User: The target is the C-terminal domain-containing protein of the transcriptional coactivator p15 (PC4) family from Stenotrophomonas: MFEYQDWTFNANGRTLVARVELDGDGGGTINRYRLTPGPAQSGLCIKVASQEEAAKRLETEVEKLLGPEW

The starting binder is an antibody Fv: VH: EVQLVQSGAEVKKPGASVKVSCKASGYTFTNHDMHWVRQAPGQGLEWIGGIIPVTGSAKYRQKFQGRVTMTADTSTSTVYMELSSLRSEDTAVYYCAREFDSDISLYFYERLDVWGQGTLVTVSS VL: DVQVTQSPSSLSASVGDRVTITCRSSQSPNPSNLINSLSWYLHKPGKAPQLLIYEVSYRFSGVPDRFSGSGSGTDFTLTISSLQPEDFATYYCMQGTNMNGTFGQGTKVEIK

Modelled complex:
Amino acid sequence: MFEYQDWTFNANGRTLVARVELDGDGGGTINRYRLTPGPAQSGLCIKVASQEEAAKRLETEVEKLLGPEW
Amino acid sequence: EVQLVQSGAEVKKPGASVKVSCKASGYTFTNHDMHWVRQAPGQGLEWIGGIIPVTGSAKYRQKFQGRVTMTADTSTSTVYMELSSLRSEDTAVYYCAREFDSDISLYFYERLDVWGQGTLVTVSS
Amino acid sequence: DVQVTQSPSSLSASVGDRVTITCRSSQSPNPSNLINSLSWYLHKPGKAPQLLIYEVSYRFSGVPDRFSGSGSGTDFTLTISSLQPEDFATYYCMQGTNMNGTFGQGTKVEIK
């Protein structure tokens, strides 16, 4: 059975929320995120093994849009 | 202009299946979830399920689980809903509807801004 | 799943009347993110539903300002401040998050 959750992170003083389709093993597939304030992206298919991996992967996605010193 | 155009009316016998299509245009298809909602004669709106086009994953209301399948074809920007083992109470107008994102939301809510024109499915013996 | 109950099921009103429709959701153990997940729709026979209000109180683009939404906790209200001839329709609330949605049973607004 598919379950979806919002995973919330503090990213450089901002709130980063990801919608994740859970895999049942602590990871999942990220299909959307929103940085507040900042960019949002949808149409994603990012597989991660944990919330810690998700945070690192999403910081990389944000750096692509805002640069490394965001 | 954002549009959802659905396939035409269907007449089916009990026990058959129906597959309704919903072609999207005017936006980036993979950026928005798609939902299916129906209205039987004399009844209210009923949410059936939704699909995430980028992953192809779908979730259905429990009463439809095992009888409904939703699929997405990103190459044609089209969502399909197939309902099997049809009964007379499945007679309804079936709508596809797009979820939209809002810059005021912290979380991801189901709010349906664009709707297809509806597809009448009639199940009769 | 969340249950959603509308009140009244139908009402009769005249042009110019103030109309109030309420929606009550059952509370799941879900936290505050469900509270703002309510939207309102207008539906006329033979037409597709139209979004009026999202996230409890935000008017969708193009919706006249006579439509307003409010609510707290599990109780939500759609108000039409001065009913117009085009407002005779059936109204639905919907609560949904995380690929799950529930419509209320509808409120039919009829001409008196």

Where does it sit?

Model: It lies across the target's strands and neighbouring loops. All structures and binding outcomes here come from computational prediction, not from an assay. Binder residues carry HC or LC, for heavy or light chain, and are numbered sequentially along each; unprefixed residues are the target's.

Acidic HC D33, HC E99 and HC D101 face a basic patch of R19, R32 and R34, where HC F108 also rests. HC I52, HC K59, LC N98 and LC M99 surround Y4.

User: With this as the reference, what do HC D33W and HC L106V do?

Model: Predicted affinity decreases sharply. In the reference, HC D33 in CDR-H1 forms a salt bridge with R19, and HC L106 in CDR-H3 lies against T15, V17 and T36. The variant has no reliable pose, and this step cannot separate the two substitutions.

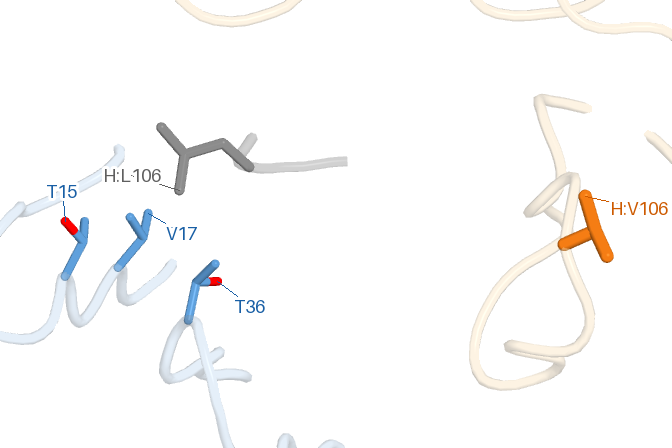
HC L106V overlaid on the reference pose near T15, V17 and T36, with the old side chain gray, the new one orange and target residues blue. The close-ups each come from a single predicted structure, whose polar contacts are dashed; the discussion ignores those that don't recur across predictions.

User: And HC D33W alone?

Model: It also ranks far lower, so it does not need HC L106V to cause a large drop. The indole cannot be placed with confidence, but it plausibly crowds the basic patch while removing a counter-charge for R19.

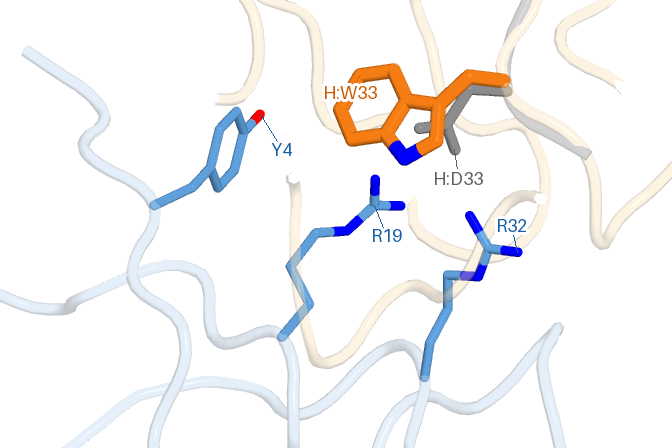
HC D33W overlaid on the reference pose, with Y4, R19 and R32.

User: What about HC N31Q, also in CDR-H1?

Model: It is predicted to be neutral. Asparagine hydrogen-bonds to S42 through both backbone and side chain; glutamine keeps only the backbone bond, and HC D101 eases away from R32. The side-chain bond seems dispensable. The reference stays.

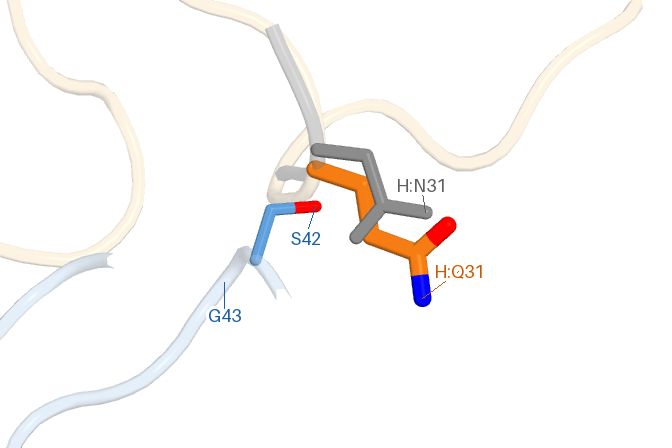
HC N31Q beside S42 and G43.

User: How do HC T30H and HC N31L fare?

Model: They rank about level with the reference and are not kept. HC position 30 grazes G43 either way. Leucine gives up both S42 hydrogen bonds and only brushes R32, S42 and G43. HC V54 and HC D101 lose some packing, while HC E110 gains a salt bridge to R19, which may compensate.

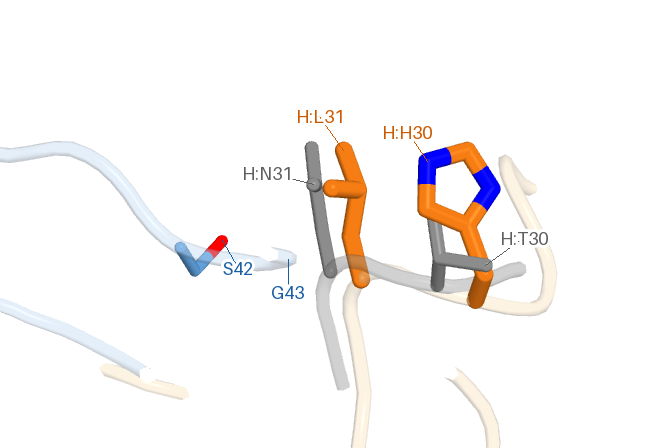
HC T30H and HC N31L near S42 and G43.

User: What about HC D33F with HC I52L?

Model: The pair is expected to reduce affinity. Phenylalanine cannot form the R19 salt bridge, and leucine shifts the branch point of a CDR-H2 side chain that fits against Y4 and target N31. The new contacts are uncertain, and either substitution could contribute.

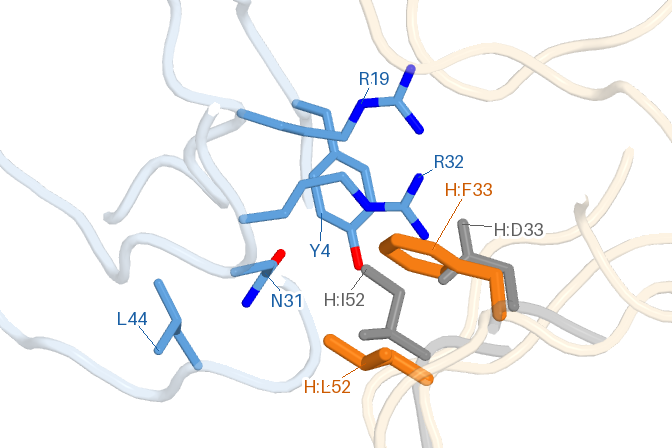
HC D33F and HC I52L among target Y4, R19, N31, R32 and L44.

User: And HC T55Y with HC S57Y?

Model: This step is predicted to be strongly deleterious. In CDR-H2, HC T55 touches C45 and HC S57 hydrogen-bonds to E21. Two aromatic rings may not fit where these small hydroxyl residues sit, though there is no dependable pose to confirm that.

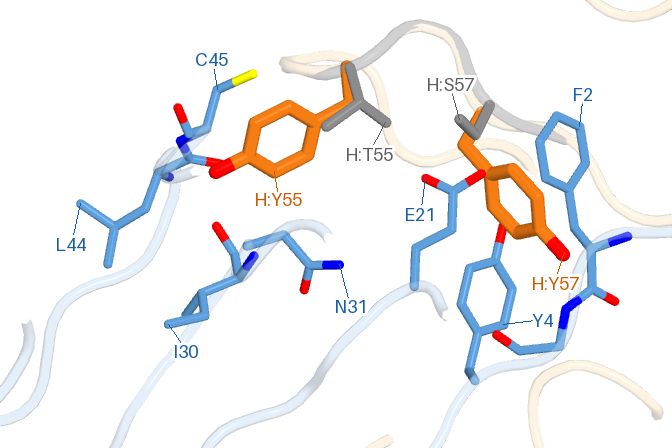
HC T55Y and HC S57Y overlaid on the reference pose, with target F2, E3, Y4, E21, I30, N31, L44 and C45.

User: In CDR-H3, what do HC S105R and HC L106V do?

Model: They are predicted to weaken binding. HC S105 bonds to R34 through its backbone, so arginine would bring positive charge near the basic patch. Valine may fall short of leucine's contacts with T15, V17 and T36. Both are inferences, since the variant's placement is unresolved.

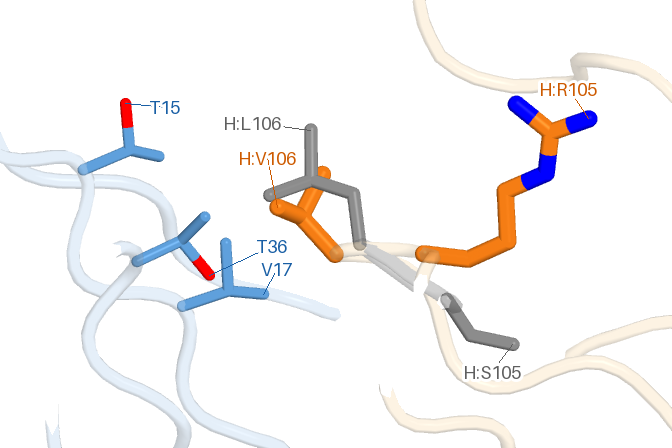
HC S105R and HC L106V near T15, V17 and T36.

User: What about HC I52N with HC F100H?

Model: The variant ranks far lower. An amide replaces the hydrocarbon against Y4 and target N31. HC F100 has no steady target contact but might support the shape of CDR-H3. Without a trustworthy pose, the cause stays open.

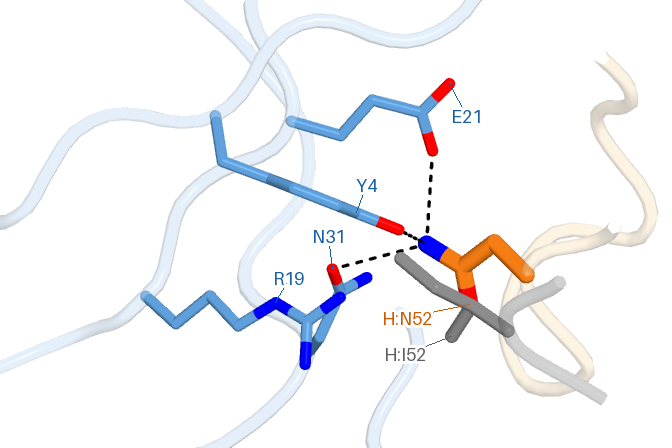
HC I52N with target Y4, R19, E21 and N31.

User: And HC D33S with HC Y107K?

Model: Predicted affinity decreases steeply. Serine removes the charge paired with R19, and lysine replaces a CDR-H3 ring resting on D6. Lysine could in principle pair with D6, but no clear binding mode emerges. Both substitutions make the binder more positive, which may suit this arginine-rich site poorly.

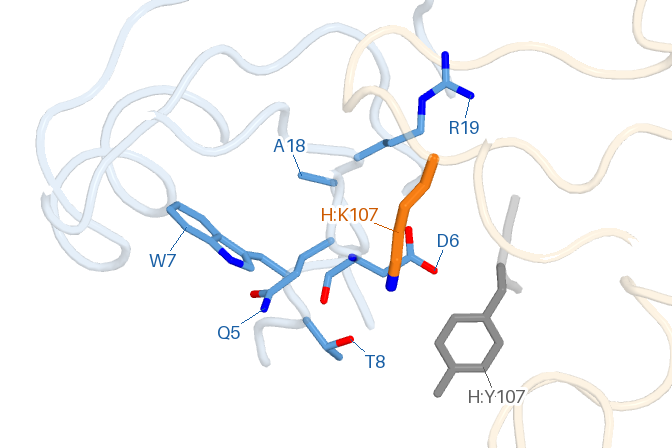
HC Y107K overlaid on the reference pose, with Q5, D6, W7, T8, A18 and R19.

User: How about HC D33F with LC S32P?

Model: Together they are expected to reduce affinity greatly. The R19 partner is removed again, while LC S32 in CDR-L1 has no stable target contact, though proline could reshape its loop. The pose is unreliable. Every variant replacing HC D33 has dropped, suggesting that its charge matters.

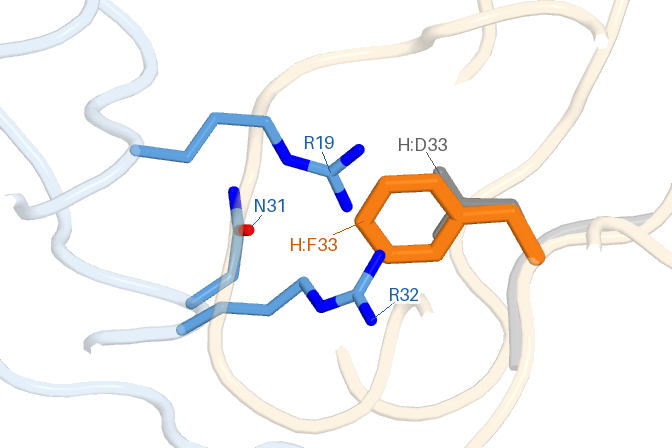
HC D33F overlaid on the reference pose, with target R19, N31 and R32.

User: What does HC V54L do?

Model: It is predicted to be deleterious. This CDR-H2 valine nestles against G43 and L44. Leucine yields no convincing pose; perhaps the fit against that loop is too close for an extra carbon. The starting design remains the reference.

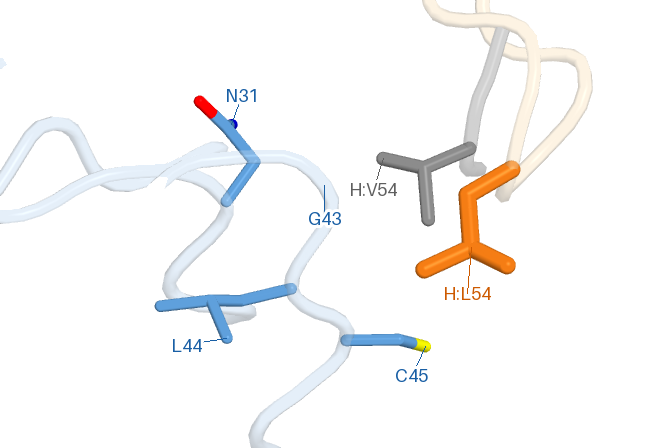
HC V54L beside target N31, G43, L44 and C45.

User: And LC N98W?

Model: It is predicted to strengthen binding and becomes the reference. In CDR-L3, asparagine touches Y4, whereas tryptophan spans Y4 and Q5, so its broad ring probably helps by covering more of the strand. Elsewhere, HC D103 settles against G38 and P39, with a backbone-to-backbone hydrogen bond to G38. HC D101 loses R32, and HC V54 loses L44.

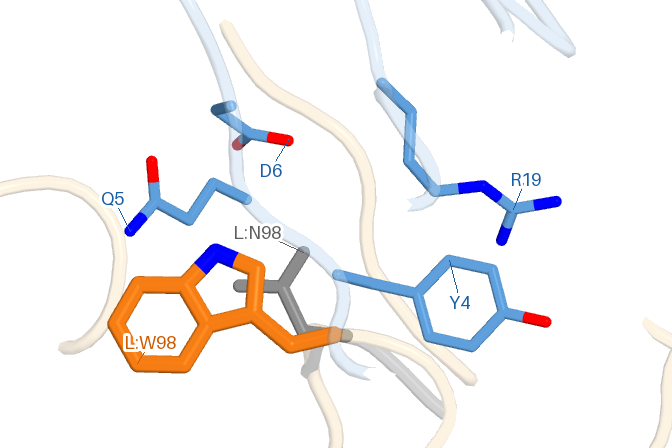
LC N98W with Y4, Q5, D6 and R19.

User: On that background, what about HC D101Y with LC N33K?

Model: The pair ranks far lower. Tyrosine trades the CDR-H3 salt bridge to R34 for a hydrogen bond and packing with S42. LC N33 in CDR-L1 hydrogen-bonds to D6, which lysine hardly reaches. HC D103 also leaves G38. New hydrogen bonds from HC T55 to E21 and HC D103 to R34 apparently do not compensate, and neither substitution can be singled out.

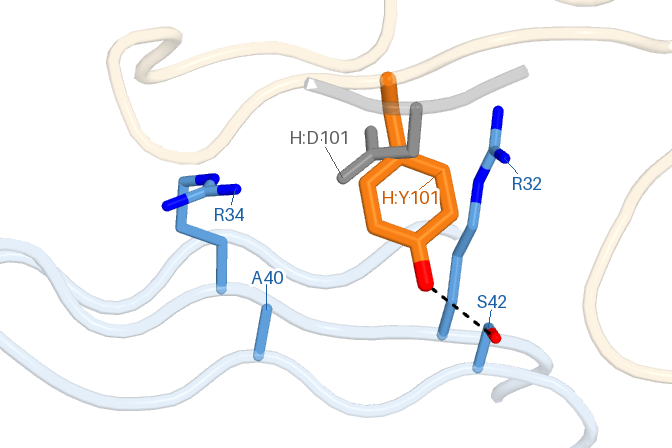
HC D101Y near R32, R34, A40 and S42.

User: What do HC L106P and HC F108W do?

Model: Predicted affinity decreases. Proline touches T36 but loses leucine's backbone hydrogen bond to it, possibly for lack of an amide hydrogen, along with the P37 contact. Tryptophan retains R19, R32, Y33 and R34 but loses V17, A18 and A40, so the larger ring reaches less of the target. HC D103 also loses its G38 bond. Either substitution may be responsible.

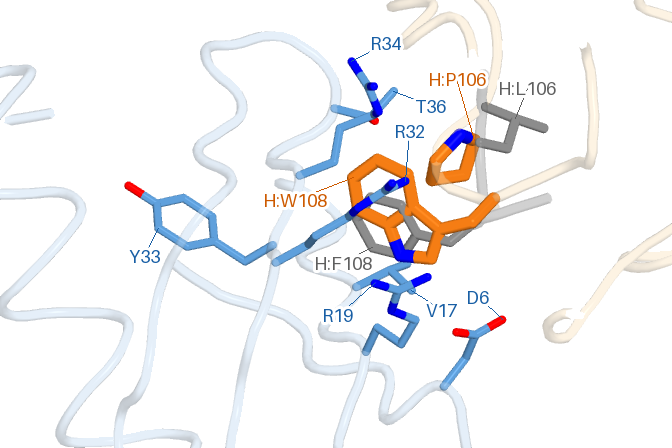
HC L106P and HC F108W with D6, V17, R19, R32, Y33, R34 and T36.

User: And HC I52T with HC L106E?

Model: This step is expected to enhance affinity greatly, and both substitutions are kept. Where isoleucine leans on Y4, threonine hydrogen-bonds to it and touches target N31. Nearby, HC V54 regains L44 and HC T55 bonds to E21. Glutamate keeps the backbone bond to T36 but loses P37; it forms no salt bridge, though its charge may complement the basic patch.

The gain comes despite HC D33 losing its R19 salt bridge and LC N33 its D6 bond. Each substitution's share is unknown.

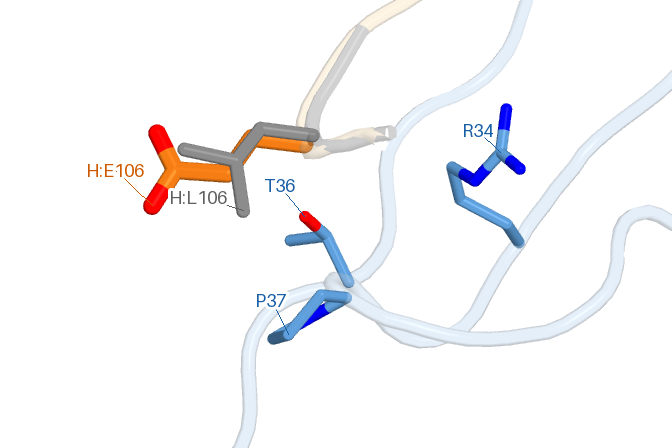
HC L106E beside R34, T36 and P37.

User: Which design ranks highest overall?

Model: The one carrying LC N98W, HC I52T and HC L106E, which ranks far above the start and has a confidently predicted interface: VH: EVQLVQSGAEVKKPGASVKVSCKASGYTFTNHDMHWVRQAPGQGLEWIGGITPVTGSAKYRQKFQGRVTMTADTSTSTVYMELSSLRSEDTAVYYCAREFDSDISEYFYERLDVWGQGTLVTVSS VL: DVQVTQSPSSLSASVGDRVTITCRSSQSPNPSNLINSLSWYLHKPGKAPQLLIYEVSYRFSGVPDRFSGSGSGTDFTLTISSLQPEDFATYYCMQGTWMNGTFGQGTKVEIK

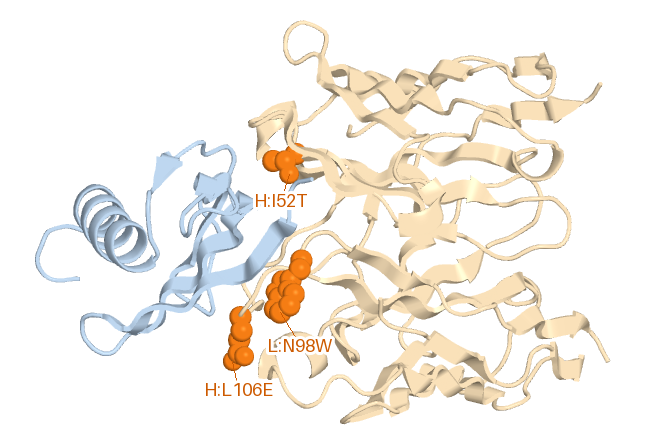
The final complex, with the target pale blue, the binder pale orange and the substituted side chains as orange spheres.

User: What does this target want from a binder?

Model: The predictions favor acids facing its arginines: in the final design, HC D33 and HC E99 pair with R32, HC D101 with R34, and HC E110 with R19. They favor phenylalanine at HC 108 across the strands, with CDR-H3 backbone bonds to R34, T36 and G38. Along Y4 to D6, they favor broad nonpolar side chains, LC W98 and LC M99, plus a small hydroxyl residue at HC 52, seen only together with glutamate at HC 106.

HC 31 tolerates change, while HC 54, HC 55 and HC 57 appear best kept small. The predictions argue against replacing HC D33 and, from paired substitutions only, against removing HC D101, adding positive charge to CDR-H3, or combining proline at HC 106 with tryptophan at HC 108.